Reshaping an antibody interface against an ADF-H domain protein

The surface this antibody Fv covers has two parts: a loop near the start of the target chain, and a helix further along, together with the loop leading into it. The target is an ADF-H domain-containing protein from Eurotiomycetidae. All structures and outcomes here are model predictions, and none comes from an experiment.

Target sequence: MLTPSSTRLIPGYTHSPPETKEQLRKFRLTTSRAKDAQARIYIIDAKNQEIRAQDDEVYTNMEDLADDLPESSPRFILLSHPLTLGDGRVSVPYVMLYYMPVNCNPSQRMMYAGAVELMRNTAEVNRVIEVHEDEDIISIKSQLGGTD

Starting design: VH: DVQLQESGPSLVKPSQTLSLTCSVTGDTSRIYSWSWIRKFPGNRLEYMGYVLLGGYVNYNPSLKSRISITRDTSKNQYYLDLNSVTTEDTATYYCANLNLPYWGQGTLVTVSA VL: DIVLTQSPATLSVTPGNSVSLSCRASQSVGNYLHWYQQKSHESPRLLIKAASTLVSGIPSRFSGSGSGTDFTLSINSVETEDFGMYFCQQDNSQSITFGGGTKLEIK

The two are predicted to dock like this:
């Protein structure tokens, strides 16, 4: 692909830079050793038409994650969440939360909807859970099968 | 390359339901949203509504009581139903993908007794 | 609803000259303001996305500027194929709206 200038748009085109793929790989490997939930926020950089980490923050607390989510912008969230199941076994599901708040404008809704499959494939994640508000994030453990 | 084509009646009587189909052909693997827009005589454009592949629907509030947008993904078809039409609903109706700015050719619908 | 007011309603220009078309929003739309061209008997074509981002395949003589409430579409050295209608459109809110349009015609 020819690299577009920062002032040009290829409609409907979003890609995953090698840096983002490597960052996601390292994050997944790091979470395999963590005792707490681990979450990281990814965005679409509309200007460069790329998927990127929002920043370097790794959330270990679902309330802190929810507090930092914007009221009117979508996000992709990669989450590793250690759980104790109903039978006492420990499970560490690795999922993507597709945060789509009710106040998102049409441009953002359409752009993120068009990139969900790309992000899922880039992150190599099987399960995608759509969430809309802070309570969905704070209570995510129950959707994942936890008993706490 | 994606092509959108509107089809349906060109003449509808007042109080009836206007029903249009948008047929999508070509590389549809990247098509995640479909919109209906209409252009009145005098060149005024009006957004009507859109549907996303996952089922999310948004309608123009001025039409919300009369409009329904649905889809059949197995046929790559998207539908507009507008109930209780009047002569003020006479317009050229477009289906469009606003994220991948593809527009159909448009179809003129006249509402007349 | 956010009202988009385009001016002038009609703009006459000799090919080769440059023009600017105005779109003013009744309240801030950030950069969620897009520009379309519609020639006679054609469907609208997206020119500029997000106030200033030129769409691939659109000639570089088109450019957009502005943010918030005041936006401008500029055409440097108008060509005969540029005559037609120009619309601004906002989607900062769920209630998507279009401007009334500017007709660009030969002088």
């Amino acid at each position: 692909m020819l690299t577009p200038s920062s002032t040009r748009l290829i409609p409907g085109y979003t890609h995953s830079p090698p840096e983002t793929k490597e960052q996601l790989r390292k994050f997944r490997l790091t979470t395999s050793r963590a005792k707490d939930a681990q979450a990281r926020i990814y965005i679409i950089d509309a200007k460069n038409q790329e998927i990127r980490a929002q920043d370097d923050e790794v959330y270990t607390n679902m309330e802190d994650l929810a507090d930092d989510l914007p009221e009117s912008s979508p996000r992709f969230i990669l989450l590793s969440h250690p759980l104790t199941l109903g039978d006492g076994r420990v499970s560490v599901p690795y999922v993507m939360l597709y945060y789509m708040p009710v106040n998102c404008n049409p441009s953002q809704r359409m752009m993120y909807a068009g990139a969900v499959e790309l992000m899922r494939n880039t992150a190599e994640v099987n399960r995608v859970i759509e969430v809309h508000e802070d309570e969905d994030i704070i209570s995510i453990k129950s959707q994942l099968g936890g008993t706490d | 390359d994606v092509q959108l084509q509107e089809s349906g009646p060109s003449l509808v009587k007042p109080s009836q339901t206007l029903s249009l189909t948008c047929s999508v052909t070509g590389d549809t693997s990247r098509i995640y949203s479909w919109s209906w827009i209409r252009k009145f005589p005098g060149n005024r454009l009006e957004y009507m509504g859109y549907v996303l592949l996952g089922g999310y629907v948004n309608y123009n509030p001025s039409l919300k009581s009369r409009i329904s947008i649905t889809r059949d993904t197995s046929k790559n078809q998207y539908y507009l139903d507008l109930n209780s039409v009047t002569t003020e609903d006479t317009a050229t109706y477009y289906c469009a993908n606003l994220n991948l700015p593809y527009w159909g050719q448009g179809t003129l619908v006249t509402v007349s007794a | 609803d956010i009202v988009l007011t385009q001016s002038p309603a009609t703009l006459s220009v000799t090919p080769g000259n440059s023009v600017s078309l105005s779109c003013r929003a009744s309240q801030s739309v950030g950069n969620y303001l897009h520009w379309y061209q519609q020639k006679s008997h054609e469907s609208p074509r997206l020119l500029i996305k997000a106030a200033s981002t030129l769409v691939s395949g659109i000639p570089s003589r088109f450019s957009g500027s502005g943010s918030g409430t005041d936006f401008t579409l500029s055409i440097n050295s108008v060509e005969t194929e540029d005559f037609g209608m120009y619309f601004c459109q906002q989607d900062n809110s769920q209630s998507i709206t279009f401007g009334g349009g500017t007709k660009l015609e030969i002088k």

Binder residues carry H: for the heavy chain or L: for the light chain, while target residues have no prefix. Numbering runs sequentially along each chain and follows no antibody scheme. Each candidate makes a few swaps in the reference, the best design so far, and is compared with it.

The first candidate combines H:R30->N and L:S93->L. The arginine hydrogen-bonds to the G12 backbone and rests against Y13, while the serine only grazes N105 and P106. With these swaps in place, predicted binding is far weaker than for the reference. No reliable bound arrangement emerges. Asparagine may be too short to reach the loop, or leucine may crowd the start of the helix.

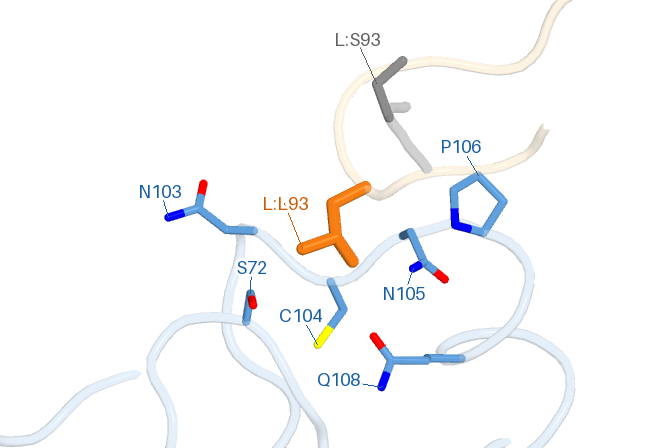
L:S93->L is overlaid on the reference pose near N105 and P106, with the old side chain gray, the new one orange and target residues blue. The close-ups each come from a single predicted structure, whose polar contacts are dashed; the discussion ignores those that don't recur across predictions.

Next come H:Y32->L and L:I96->Y. The tyrosine lies against A113 and G114, and the isoleucine against P106. The pair is expected to lower affinity sharply. The binder's placement becomes uncertain, so it is only a guess that a tyrosine is too bulky beside P106.

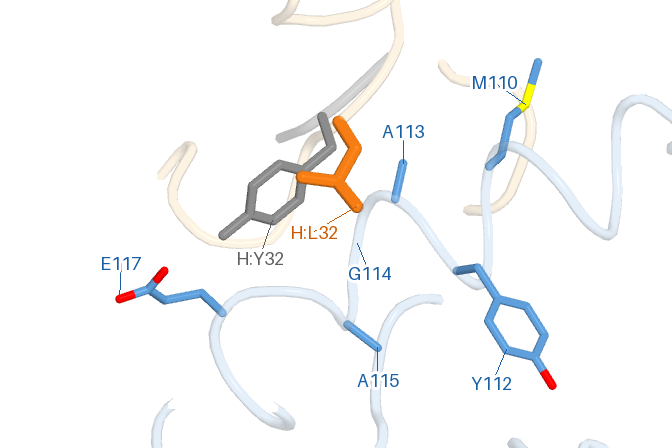
H:Y32->L is overlaid on the reference pose beside M110, A113 and G114.

Another candidate makes L:T53->Q, L:L54->Y and L:I96->E. L:T53 touches R8 and L9, L:L54 touches R8 and pairs its backbone with T7 and L9, and L:I96 meets P106. Modelled binding worsens greatly, with no dependable complex to inspect. A charged glutamate against the nonpolar proline ring is one plausible cost.

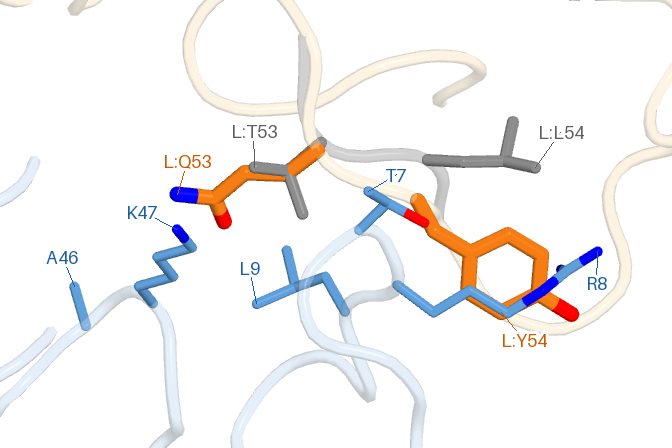
L:L54->Y and L:T53->Q are overlaid on the reference pose along T7, R8 and L9.

Now consider H:L52->S with L:D91->S. The leucine covers M110 and A113. The aspartate sits against P106 and S107, hydrogen-bonding to both the backbone and side chain of S107. A quick look at the prediction says this pair hurts binding badly. The model cannot place the binder with confidence. A carboxylate suits the exposed backbone amides at a helix's start, so losing it may matter, as may losing the leucine's hydrophobic cover.

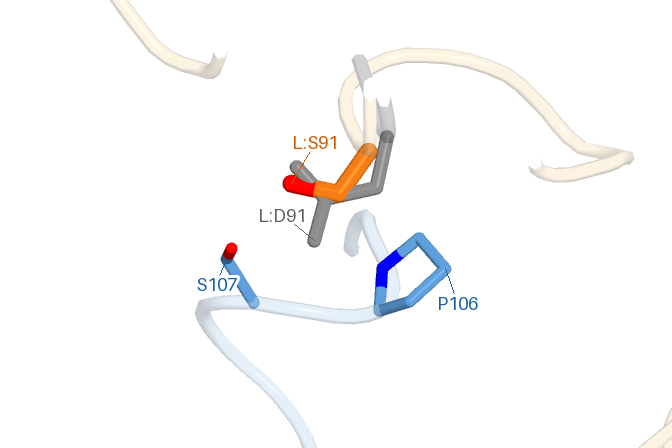
L:D91->S is overlaid on the reference pose next to P106 and S107.

The next swaps are L:S56->G and L:I96->T. The serine pairs its backbone with L9 and touches I10, while the isoleucine contacts P106. With both in place, computed binding is much weaker than for the reference. Glycine only skims the loop, and threonine hardly reaches P106. The H:R30 bond to G12 and the L:L54 contact with R8 also disappear, suggesting that the smaller residues loosen both parts of the site.

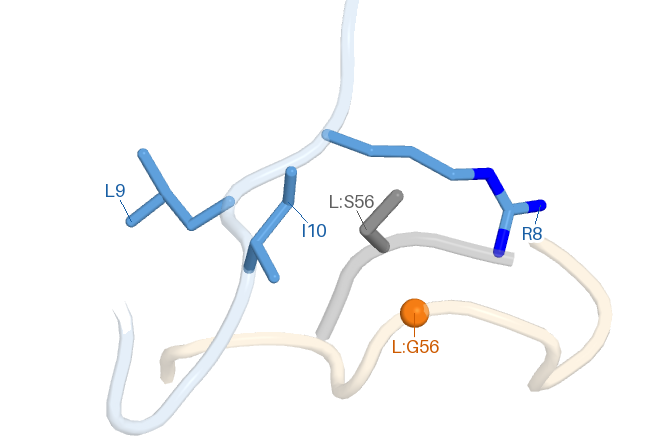
L:S56->G is shown with R8, L9 and I10.

The following candidate carries H:Y32->S, L:T53->P and L:V55->I. The tyrosine contacts A113 and G114, the threonine R8 and L9, and the valine P11. These swaps are expected to raise affinity, and the candidate becomes the reference. H:S32 keeps touching A113 and hydrogen-bonds to the G114 backbone. L:P53 rests on L9, while L:I55 spans L9 and P11 and bonds to R8 through its backbone. A closer fit may outweigh the loss of the H:R30 contacts with G12 and Y13 and the H:Y56 hydrogen bond to R109, though no single swap can take the credit.

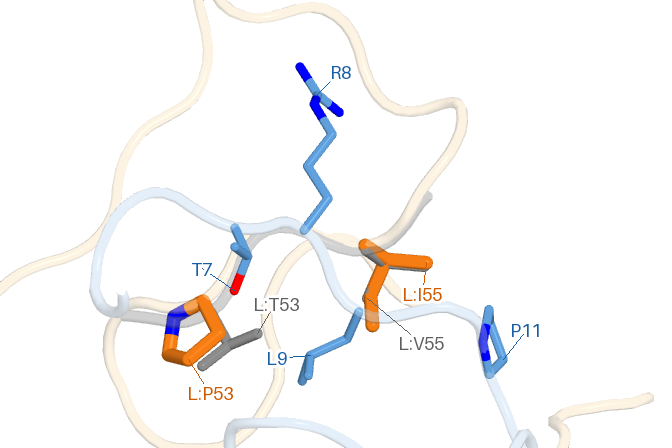
L:V55->I and L:T53->P are shown with R8, L9 and P11.

On this new background come H:R30->Y and H:S32->D. The arginine now merely brushes P11, while the serine engages A113 and G114. Predicted binding worsens greatly, and no trustworthy pose remains. Aspartate may fit poorly near backbone carbonyls, to which it cannot normally donate a hydrogen bond, but the tyrosine could also be responsible.

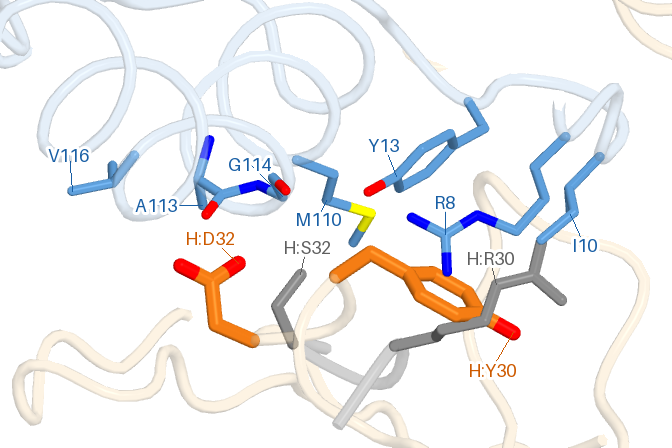
H:S32->D and H:R30->Y are shown with Y13, M110, A113 and G114.

Take next H:L52->I, H:Y56->D and H:N99->K. The leucine contacts R109, M110 and A113, and the tyrosine lies against R109. The asparagine touches M110 and pairs its backbone with G12. In the prediction, the trio seems to hurt binding severely. H:D56 forms a salt bridge with R109, and H:K99 bonds to the G12 backbone and reaches M111. However, H:I52 retains only A113, H:K99 leaves M110, and H:P101 loses P11. The new charge pair apparently cannot repay the lost packing.

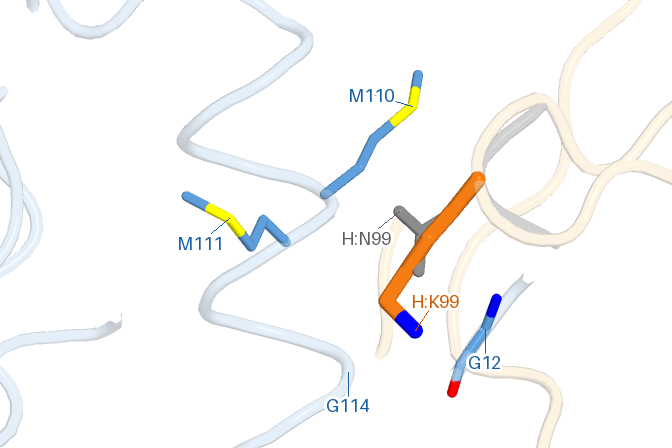
H:N99->K is shown with G12, M110 and M111.

Another candidate joins H:R30->M with H:L100->G. The arginine is scarcely in contact with P11, and the leucine rests on G12. With these swaps in place, predicted binding is stronger than for the reference, so both are carried forward. H:M30 lies against G12 and Y13, while H:G100 only grazes P11. The H:S32 hydrogen bond moves from G114 to the M110 backbone, H:L98 loses M110, and L:S56 loses I10. The flexible, nonpolar methionine may suit Y13, or glycine may let the neighboring loops settle.

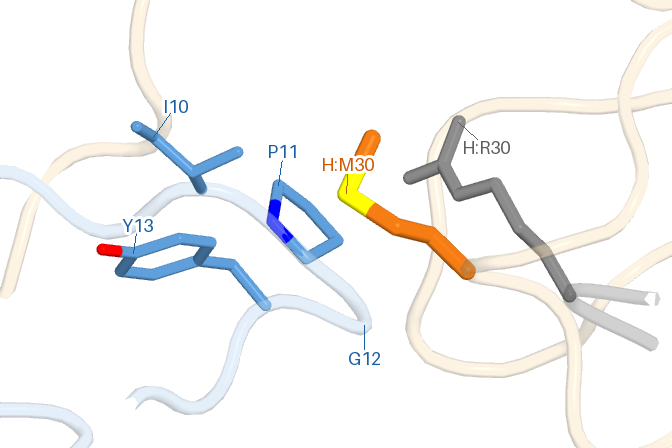
H:R30->M is shown with P11, G12 and Y13.

Then come H:Y56->S and H:P101->A, replacing residues that rest on R109 and P11 respectively. The pair is expected to lower affinity. Alanine still meets P11, but serine hardly reaches R109. H:Y50 loses M110 and H:L52 loses A113, although H:L98 and L:Q94 gain contacts on the helix. The H:Y56 ring may help support its neighbors.

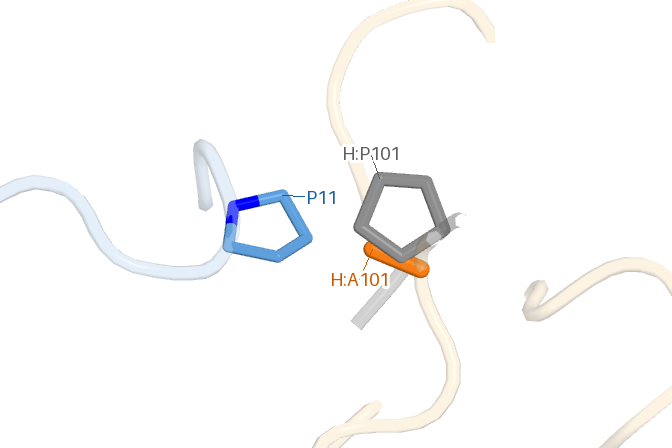
H:P101->A is shown with P11.

The next candidate has L:Y32->T and L:I55->F. The tyrosine covers N105 and S107, while the isoleucine touches P11 and bonds to R8 through its backbone. Computed binding worsens by a wide margin. Phenylalanine keeps the isoleucine's contacts and adds L9, whereas threonine only brushes N105. Uncovering the start of the helix looks the likelier cause, though phenylalanine is not tested alone.

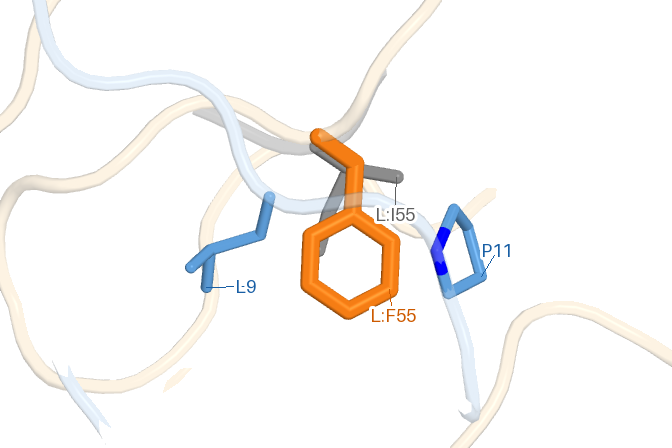
L:I55->F is shown with L9 and P11.

Consider H:Y50->P, L:I55->G and L:D91->E together. The tyrosine bridges P106 and M110, the isoleucine meets R8 and P11, and the aspartate engages P106 and S107. A quick read of the prediction shows serious harm to binding. No credible complex is found. Proline could distort the backbone, glycine removes a nonpolar side chain, and glutamate may carry its charge too far for S107.

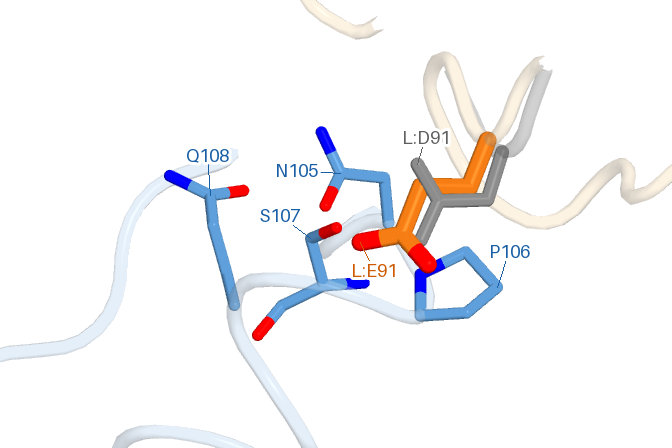
L:D91->E is overlaid on the reference pose near N105, P106 and S107.

Another pairing is H:M30->W with L:D91->Y. The methionine lies along G12 and Y13, and the aspartate hydrogen-bonds to S107 beside P106. With both in place, modelled binding is far weaker than for the reference. The pose is too uncertain to read contacts from. Either large ring might crowd the site, and the carboxylate is again missing.

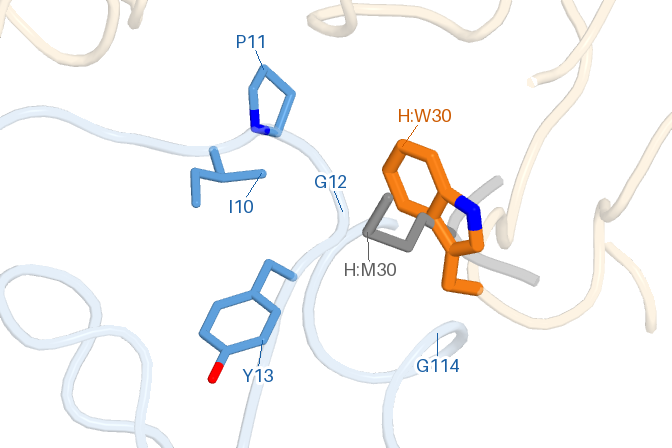
H:M30->W is overlaid on the reference pose near P11, G12 and Y13.

Now take H:Y50->S and H:Y56->F. The first tyrosine contacts P106 and M110, and the second R109. These swaps are expected to lower affinity greatly. Phenylalanine stays against R109, but serine scarcely reaches M110. The binder shifts, separating H:M30 from Y13 and H:L52 from A113, and L:D91 loses its packing against P106. This suggests that the H:Y50 ring helps set the binder's orientation.

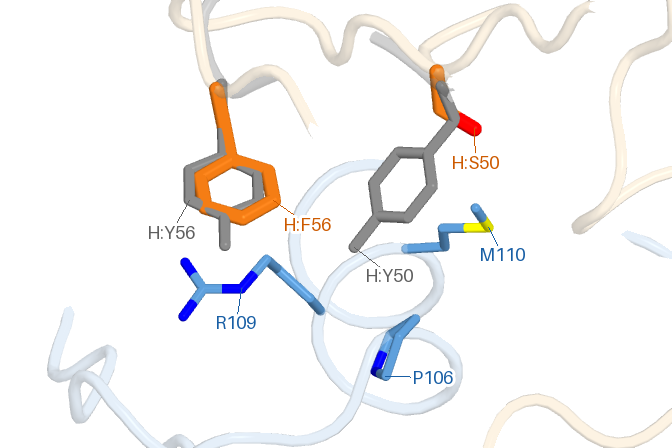
H:Y56->F and H:Y50->S are shown with P106, R109 and M110.

The best design overall carries H:R30->M, H:Y32->S, H:L100->G, L:T53->P and L:V55->I. It is predicted to bind better than the starting design, and its interface is modelled with confidence.

Final design: VH: DVQLQESGPSLVKPSQTLSLTCSVTGDTSMISSWSWIRKFPGNRLEYMGYVLLGGYVNYNPSLKSRISITRDTSKNQYYLDLNSVTTEDTATYYCANLNGPYWGQGTLVTVSA VL: DIVLTQSPATLSVTPGNSVSLSCRASQSVGNYLHWYQQKSHESPRLLIKAASPLISGIPSRFSGSGSGTDFTLSINSVETEDFGMYFCQQDNSQSITFGGGTKLEIK

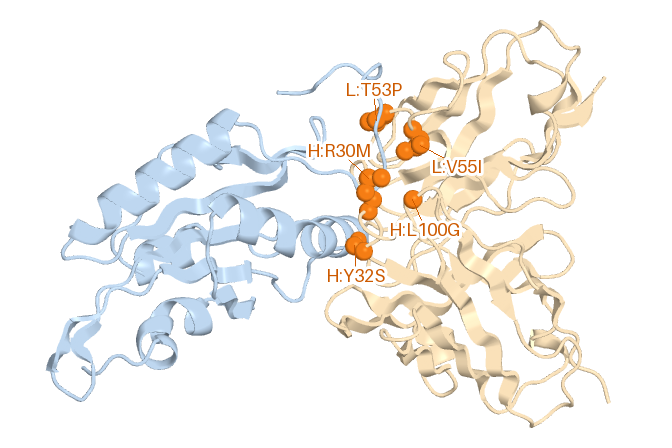
The whole final complex is shown with the target pale blue, the binder pale orange and the side chains that differ from the start as orange spheres.

Because every candidate changes several residues, preferences at single positions remain inferences. On the target's helix, the predictions favor aromatic and aliphatic cover: H:Y50 across P106 and M110, H:L52 over M110 and A113, H:Y56 against R109, L:Y32 beside N105 and S107, and L:I96 on P106. They also favor short polar side chains that reach the backbone, namely L:D91 at S107 and H:S32 at M110.

On the target's early loop, the predictions favor keeping the backbone hydrogen bonds from L:L54, L:I55 and L:S56, with moderately sized nonpolar side chains around them: L:P53 at L9, L:I55 and H:P101 at P11, and H:M30 at Y13. They argue against replacing L:D91, even with glutamate, against shrinking H:Y50, H:Y56 or L:Y32, against aromatic rings in place of H:M30, and against polar or bulky substitutes for L:I96. They also discourage giving up packing around M110 in exchange for a salt bridge.